Substitutions in a nanobody against a DUF5666 domain-containing protein

The surface this nanobody covers is a stretch of beta strands and adjoining loops, where valine, proline and isoleucine lie among positively charged side chains. It belongs to a DUF5666 domain-containing protein from unclassified Planctomycetota, and the sequence here may be just one domain. All structures and binding outcomes below come from computation, not from experiment.

Target sequence: MLIGGTLATYAATSSGKVKVGTPGMVVEIEVRGRVAPLPPNREVPLPTGEHKIKGIKLHAQGVDKGKPVIWRIDSTTPLGKLASVEITDGQTTTVEGGEPLTVKTPVSVSKKGPITTVTIGLQIIGKAQENYRPVVYKGRSRVPNPKIQIVGESGTAVATGTYEYG

Starting nanobody: QVQLQESGGGLVQAGGSLRLSCAASGTTRIIDAMGWYRQAPGKEREFVATIFYTGKTYYADSVKGRFTISRDNAKNTVYLQMNSLKPEDTAVYYCAVFILETLGTFDLIEYWGQGTQVTVSS

The two are predicted to dock like this:
């Protein structure tokens, strides 16, 4: 079932439009208790008022060994400025996010007895302060997690591993 | 149901040009990518070119600089301008379109044309 057709069936007497202005961004928006995807670069009529955004999928199209593929990352909370969108009668509201992405690796250190624990986080944040899970998909398949190195002052690796996400 | 209608194939002398067209109908969904593939006798189907709805293009090395892919999103039509044709370009050329499946998946569903013959004589 196409979600766009369902949205057209439910249009209210007072309505505006929403447009996702970021290429490769799909916004999952709540309308009258149902979640529907908004594809990029299309104006979609919505009832006036505040609509919660339940999720965002940021994807990039590419070719892998002669075949089109879609690389994807999915949002997590908090969604920053994209937590909701306000629809005003007779107006088009543009929703933008995504690139440039800011990658943060917060580090915390704790000690318990002779054991020192270093925790390295990974946050991916879009330009509207929305957060993304650091898990990349190629279609349905999860891409292997990135590798990390902890390097001593001499430049020699003192620990290596693969990021483990919670 | 998505239907593809290819046209523009034929016989051409080496060094000549042809333009292939492929129109997609039977869907209101955005076609994420459209492309051309070819299969010469006794060989596997090979990639020629792809264009995404954004206009981004990708070409096989063997055709770069000679072939140009373009699309008209309003008509759901993809074109392949083939210049400086060589006998090794002789093949059946297939149009393909790729559409994102549904909510919750990001797999592309493939739809294929029946193919159009291109023959390049010496």
């Amino acid at each position: 079932m196409l979600i766009g057709g369902t949205l057209a069936t439910y249009a209210a007497t007072s309505s505006g439009k929403v447009k996702v202005g970021t290429p490769g961004m799909v916004v999952e928006i709540e309308v009258r208790g149902r979640v529907a995807p908004l594809p990029p670069n299309r104006e979609v009529p919505l009832p006036t008022g505040e609509h919660k955004i339940k999720g965002i999928k940021l994807h990039a199209q590419g070719v892998d060994k002669g075949k089109p593929v879609i690389w994807r990352i999915d949002s997590t909370t908090p969604l920053g400025k994209l937590a909701s969108v306000e629809i005003t009668d007779g107006q088009t509201t543009t929703v933008e996010g995504g690139e440039p992405l800011t990658v943060k690796t917060p580090v915390s250190v704790s000690k318990k007895g002779p054991i020192t624990t270093v925790t390295i986080g990974l946050q991916i944040i879009g330009k509207a302060q929305e957060n993304y899970r650091p898990v990349v998909y190629k279609g349905r398949s999860r891409v292997p997690n990135p590798k990390i190195q902890i390097v001593g002052e001499s430049g020699t690796a003192v620990a290596t591993g693969t990021y483990e996400y919670g | 149901q998505v239907q593809l209608q290819e046209s523009g194939g034929g016989l051409v002398q080496a060094g000549g040009s042809l333009r292939l067209s492929c129109a997609a109908s039977g869907t209101t969904r955005i076609i994420d990518a459209m492309g051309w593939y070819r299969q010469a006798p006794g060989k596997e189907r090979e990639f020629v070119a792809t264009i995404f709805y954004t206009g981004k293009t990708y070409y096989a090395d063997s055709v770069k600089g000679r072939f140009t892919i373009s699309r008209d999103n309003a008509k759901n039509t993809v074109y392949l301008q083939m210049n400086s044709l060589k006998p090794e370009d002789t093949a059946v050329y297939y149009c393909a379109v790729f559409i994102l499946e549904t909510l919750g998946t990001f797999d592309l569903i493939e739809y294929w044309g029946q193919g159009t013959q291109v023959t390049v004589s010496s």

Residues are numbered sequentially along each chain, not by an antibody scheme, and belong to the binder unless identified as the target's. At the start, A33 in CDR1, F52 in CDR2, and F98 and L108 in CDR3 gather around target P68. F47, T50 and Y58 cover target V63, while acidic CDR3 residues pair with target K67 and R140. Each mutant is made from the running best and compared with it.

What does D107→E, a lengthened acid in CDR3, do to the starting design?

Result: predicted affinity is essentially unchanged. Both acids form a salt bridge with target R140, although glutamate lacks aspartate's hydrogen bond to that residue's backbone. The charge pairing may matter more than that bond. The starting design remains the running best.

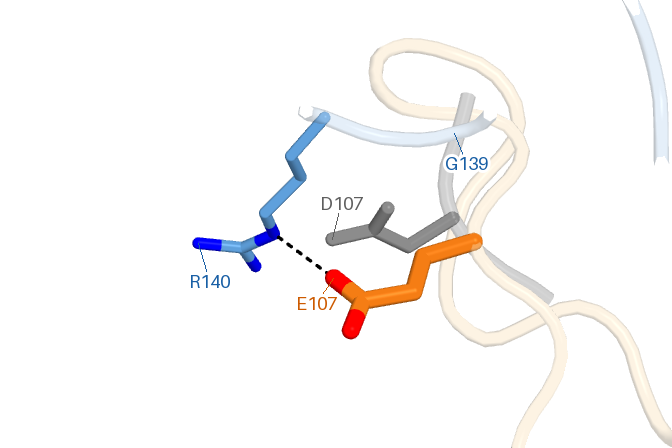
D107→E beside target G139 and R140, with the old side chain in gray, the new one in orange and target residues in blue. These views use one predicted model apiece and draw its polar contacts as dashes; the text goes by what most predictions agree on, which may be fewer bonds.

How does the design respond to F52→N in CDR2?

Result: predicted binding is weaker. Phenylalanine rests against target Q61, G62 and P68, a surface that a small polar amide probably covers less well. The mutant cannot be placed reliably on the target, so its own contacts are unknown.

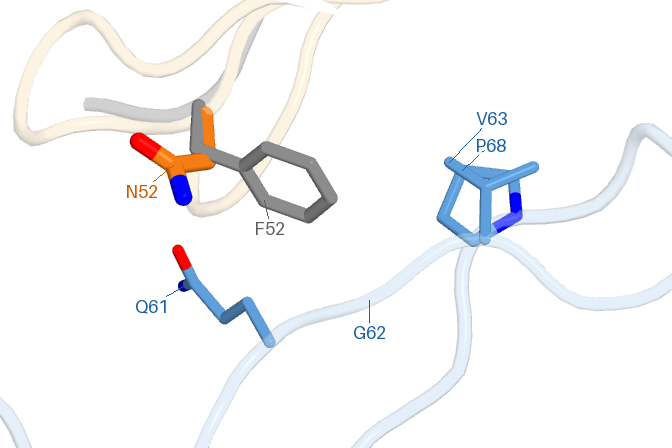
F52→N, laid onto the earlier design's pose, with target Q61, G62, V63 and P68.

What if two rings are exchanged for other rings, with F52→Y in CDR2 and F106→H in CDR3?

Result: the pair lowers predicted affinity. F52 originally covers the patch by target P68, and F106 lies against target K57, H59, I70 and R72. Both replacements are more polar, but with no dependable model of this complex, neither can be singled out.

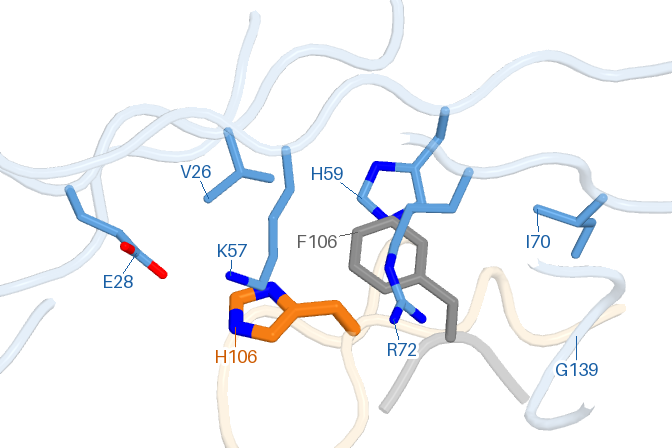
F106→H near target K57, H59, I70 and R72.

And if one of those side chains grows while the other disappears, with F52→W and F106→G?

Result: predicted binding is much stronger, and both substitutions enter the running best. Tryptophan keeps the contacts with target Q61, G62 and P68 and extends to target V69 and I70. Glycine gives up phenylalanine's packing and only grazes target H59, I70 and G139. Meanwhile T50 reaches target P68, L103 reaches target P39, and the G104 backbone hydrogen-bonds to target H59.

The broader ring plausibly buries more of the hydrophobic strand, while glycine may let CDR3 settle differently. Because they arrive together, their contributions cannot be separated.

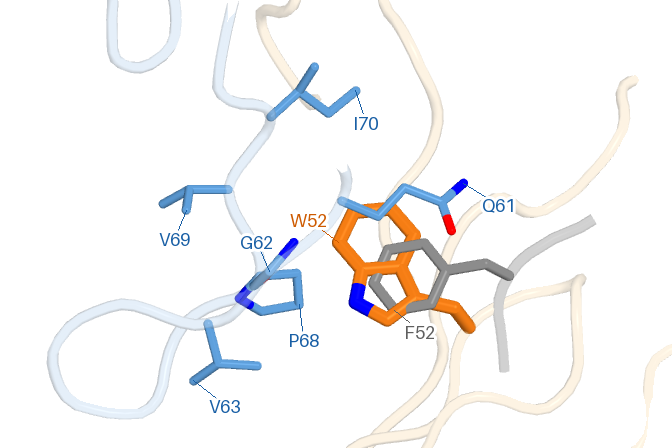
F52→W with target Q61, G62, V63, P68, V69 and I70.

What follows from T50→H and Y58→V, both in CDR2?

Result: predicted affinity is far lower. Histidine exchanges threonine's packing on target V63 and P68 for contact and a hydrogen bond with target Q61. Valine makes no lasting contact where tyrosine lay over target G62 and V63. The binder shifts, and W52 loses target V69. The new polar bond seems a poor substitute for that nonpolar coverage.

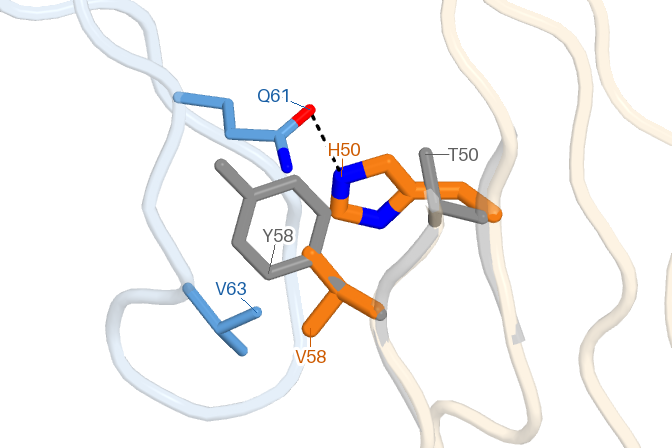
T50→H and Y58→V near target Q61 and V63, with the old binder laid onto the new pose.

How do beta-branched side chains fare in CDR3, with L103→V and L108→I?

Result: this mutant has weaker predicted binding. L103 touches target V26 and P39, whereas the shorter valine finds no steady partner. L108 spans target P68, V69 and I70, but isoleucine keeps only P68. L100 picks up target I70, while D107 loses its bond to the backbone of target R140. Since both replacements are hydrophobic, reach and shape are the likelier issues.

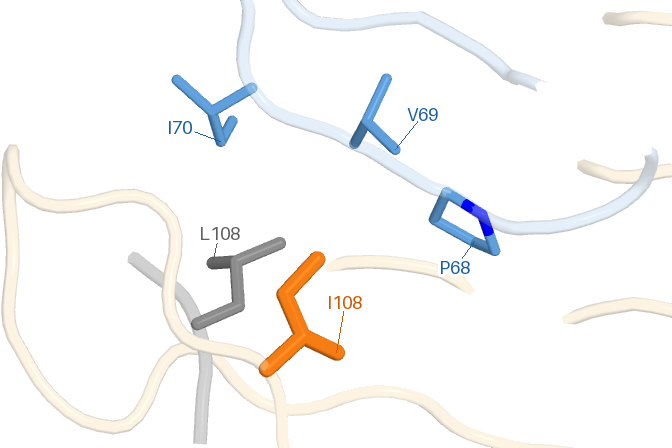
L108→I beside target P68, V69 and I70.

What about the same kind of exchange elsewhere in CDR3, L100→I alone?

Result: predicted affinity is lower. Isoleucine packs against target I70, which leucine only brushed, and Y58 gains a hydrogen bond to the backbone of target Q61. However, L108 loses its own contact with target I70, so the new contact may displace a more useful one.

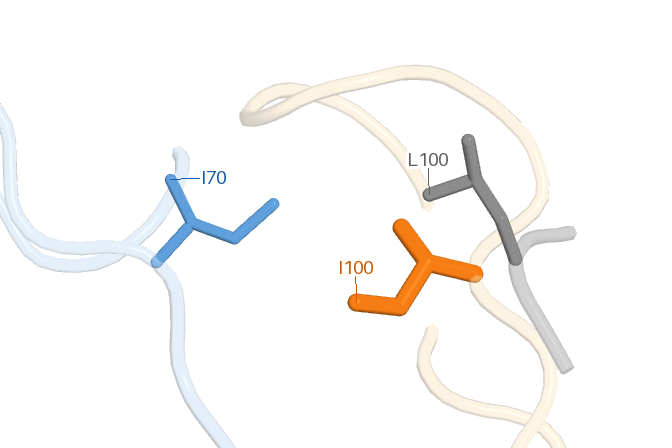
L100→I and target I70, with the old binder laid onto the new pose.

What happens when two small residues acquire rings, through T50→Y in CDR2 and G106→H in CDR3?

Result: predicted binding is much weaker. Tyrosine retains target V63 and P68, adds target G66 and K67, and hydrogen-bonds to the G66 backbone. Histidine meets target K57 and R72, beyond glycine's reach. Yet the binder moves: I30, T54 and L100 find new partners, while A33, W52 and Y58 lose target P68, V69 and G62, respectively. The added bulk appears to make local contacts at the expense of the central fit.

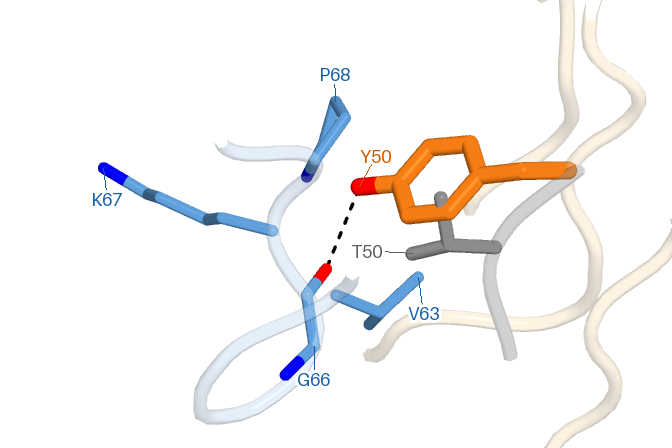
T50→Y among target V63, G66, K67 and P68.

Suppose T50→S trims a methyl group from CDR2 while E110→R reverses a charge in CDR3. What then?

Result: the mutant's predicted affinity is far lower, and its pose changes. Serine hydrogen-bonds to target Q61 instead of packing on target V63 and P68. Arginine bonds to the backbone of target P68, but glutamate's salt bridge to target K67 is gone. Either lost packing or a positive charge near that lysine could be responsible.

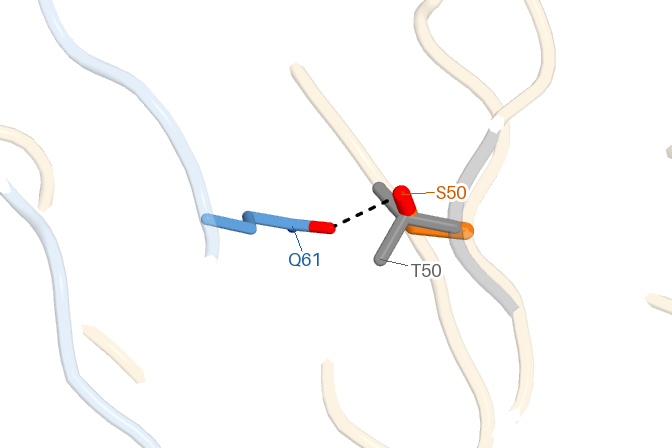
T50→S and target Q61, with the old binder laid onto the new pose.

What does a small hydroxyl-bearing side chain do in CDR3, with G104→S?

Result: predicted affinity is higher, and S104 joins the running best. Glycine offered a backbone hydrogen bond to target H59. Serine instead rests against target K57 and bonds through its backbone to target R72. A compact polar residue plausibly suits this charged part of the sheet.

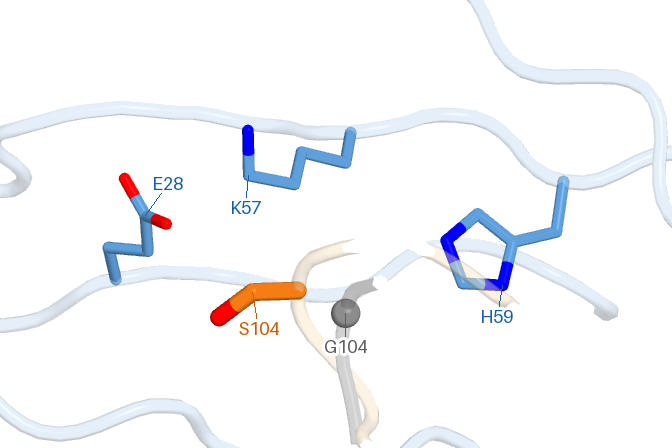
G104→S with target E28, K57 and H59.

Back in CDR2, what is the effect of T50→Q by itself?

Result: binding is predicted to be weaker. Glutamine keeps threonine's contact with target P68 but loses target V63, and W52 comes away from target G62. This mutant isolates position 50, and suggests that short, branched threonine fits between the target's valine and proline better than a long amide.

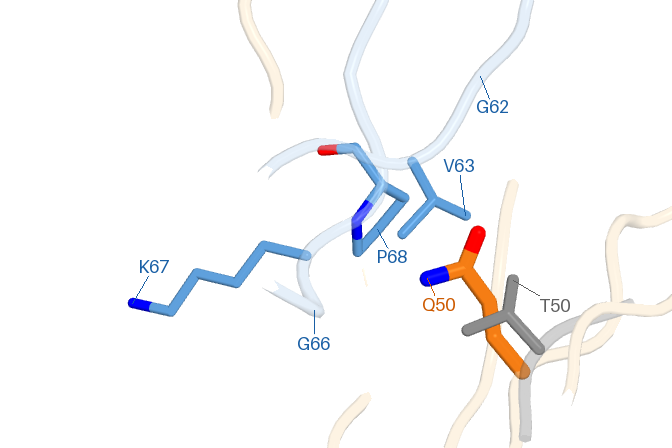
T50→Q near target G62, V63, G66, K67 and P68.

How does D107→E behave in the present design when accompanied by T102→N, also in CDR3?

Result: predicted binding is stronger, and both substitutions are carried forward. Glutamate preserves the packing on target G139 and R140 and the salt bridge, while dropping the hydrogen bond to the R140 backbone. Neither residue at 102 holds a steady target contact, so the contacts do not explain the gain. D107→E alone was neutral in a different background, which is not enough to credit N102.

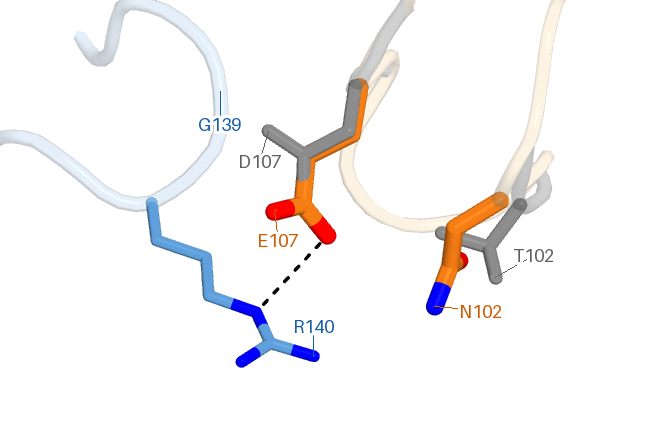
D107→E and T102→N, shown with target G139 and R140.

What comes of G106→L together with a shortened acid, E110→D, in CDR3?

Result: affinity is predicted to be much lower. Leucine presses on target H59 and R72 where glycine made only glancing contacts, and aspartate loses the salt bridge to target K67. T50 also leaves target P68, and L103 loses both target V26 and its backbone bond to target H59. The acid may be too short, the leucine may disturb the loop, or both.

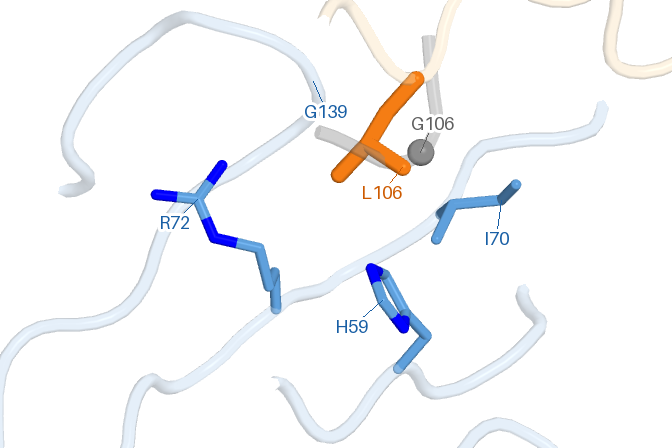
G106→L beside target H59, I70, R72 and G139.

What does L108→I in CDR3 do without a second substitution?

Result: it weakens predicted binding. Isoleucine holds target V69 and I70 but misses target P68. In both mutants containing it, isoleucine covers only part of the strand segment that leucine spans, which suggests that the position of the branch matters.

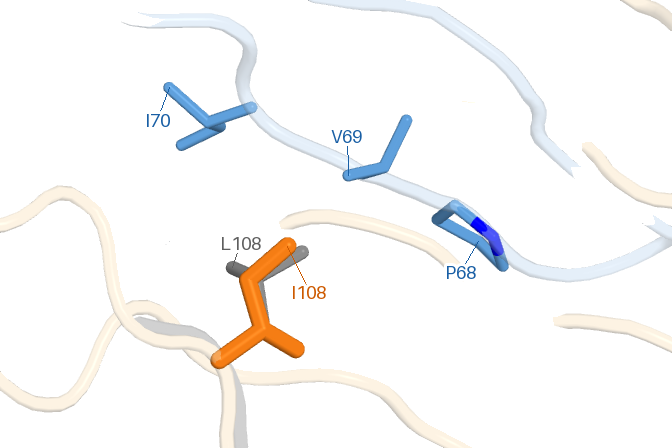
L108→I as a single substitution, with target P68, V69 and I70.

How does CDR3 respond to L103→F paired with E110→D?

Result: predicted affinity comes out lower. Leucine touches target V26, P37 and P39 and bonds through its backbone to target H59, whereas phenylalanine retains only P39. Aspartate skims target K67 without a salt bridge, and S104 loses a hydrogen bond to target E28 that it makes in the running best. Either substitution could contribute.

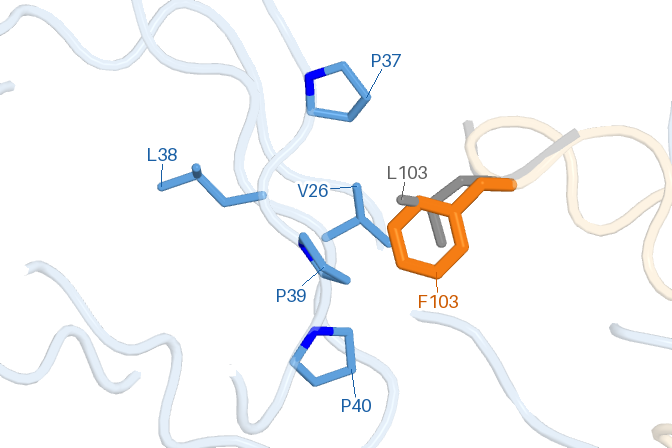
L103→F near target V26, P37, L38 and P39.

What about Y58→I in CDR2 combined with L103→Y in CDR3?

Result: the combination gives weaker predicted binding. Isoleucine still covers target G62 and V63, and tyrosine keeps leucine's contacts with target V26, P37, P39 and H59. F47 even gains target V63, and T54 and K56 gain hydrogen bonds to target Q61. These contacts leave the decline unexplained.

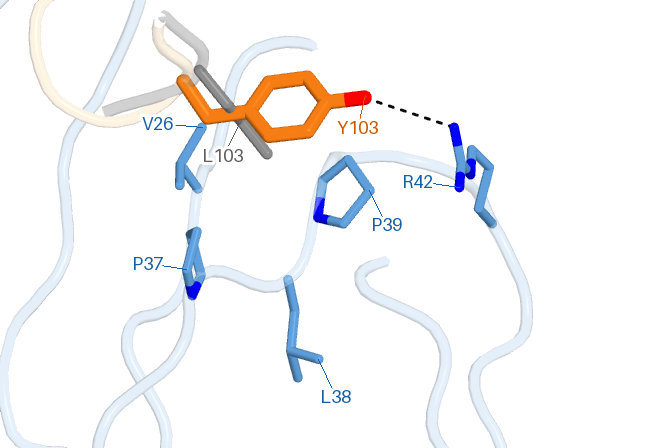
L103→Y with target V26, P37, L38, P39 and R42.

What happens when two CDR3 leucines become aromatic, with L103→F and L108→W?

Result: predicted binding is far weaker. Phenylalanine leaves target V26, P37 and P39 and lies against target H59, while tryptophan keeps target P68 but not V69 or I70. The binder repositions. F47 gains target V63, but T50 loses target P68, and S104 loses target E28 and K57. Together, the rings may be too bulky for the original arrangement.

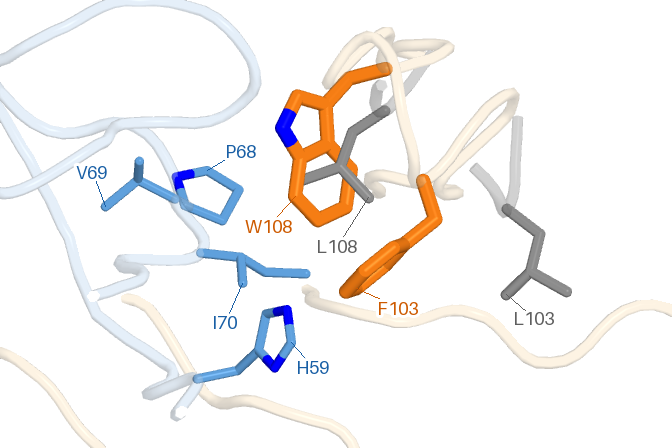
L103→F and L108→W near target H59, P68, V69 and I70, with the old binder laid onto the new pose.

The best design overall carries F52→W, T102→N, G104→S, F106→G and D107→E. Its predicted binding is much stronger than that of the starting nanobody, and its interface is modelled with confidence.

Final sequence: QVQLQESGGGLVQAGGSLRLSCAASGTTRIIDAMGWYRQAPGKEREFVATIWYTGKTYYADSVKGRFTISRDNAKNTVYLQMNSLKPEDTAVYYCAVFILENLSTGELIEYWGQGTQVTVSS

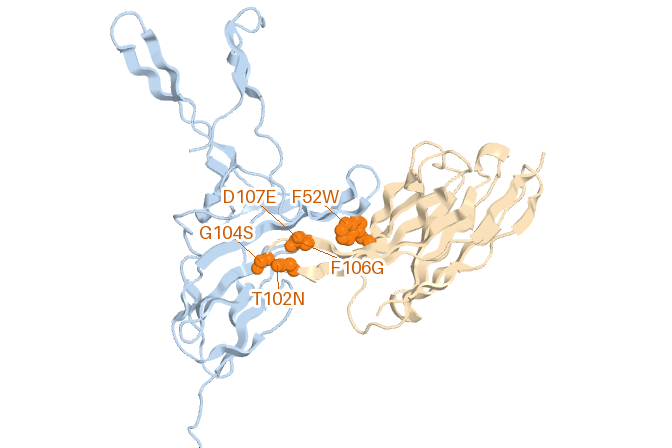
The whole final complex, with the target in pale blue, the binder in pale orange and side chains that differ from the start as orange spheres.

So what does this target want from a binder? The predictions favor close hydrophobic coverage of target V63 and the strand from P68 to I70. That comes from a broad tryptophan at 52, a compact threonine at 50 and leucine at 108, supported by A33, Y58 and F98, with framework Y37 and F47 at target G66. Beside that core, they favor leucine at 103 against target V26, P37 and P39, serine at 104 by target E28 and K57, and glycine at 106, at least alongside W52. Acids meet the positive charges: either length at 107 pairs with target R140, while glutamate at 110 bridges to target K67 and aspartate does not.

The predictions disfavor asparagine at 52, glutamine at 50 and isoleucine at 100 or 108. On the less certain evidence of paired substitutions, they also discourage rings at 50, 103 or 108, valine at 103, aliphatic replacements for Y58, renewed bulk at 106, and a shortened or reversed charge at 110. Above all, they favor keeping the fit around target P68 intact over adding contacts that move the binder.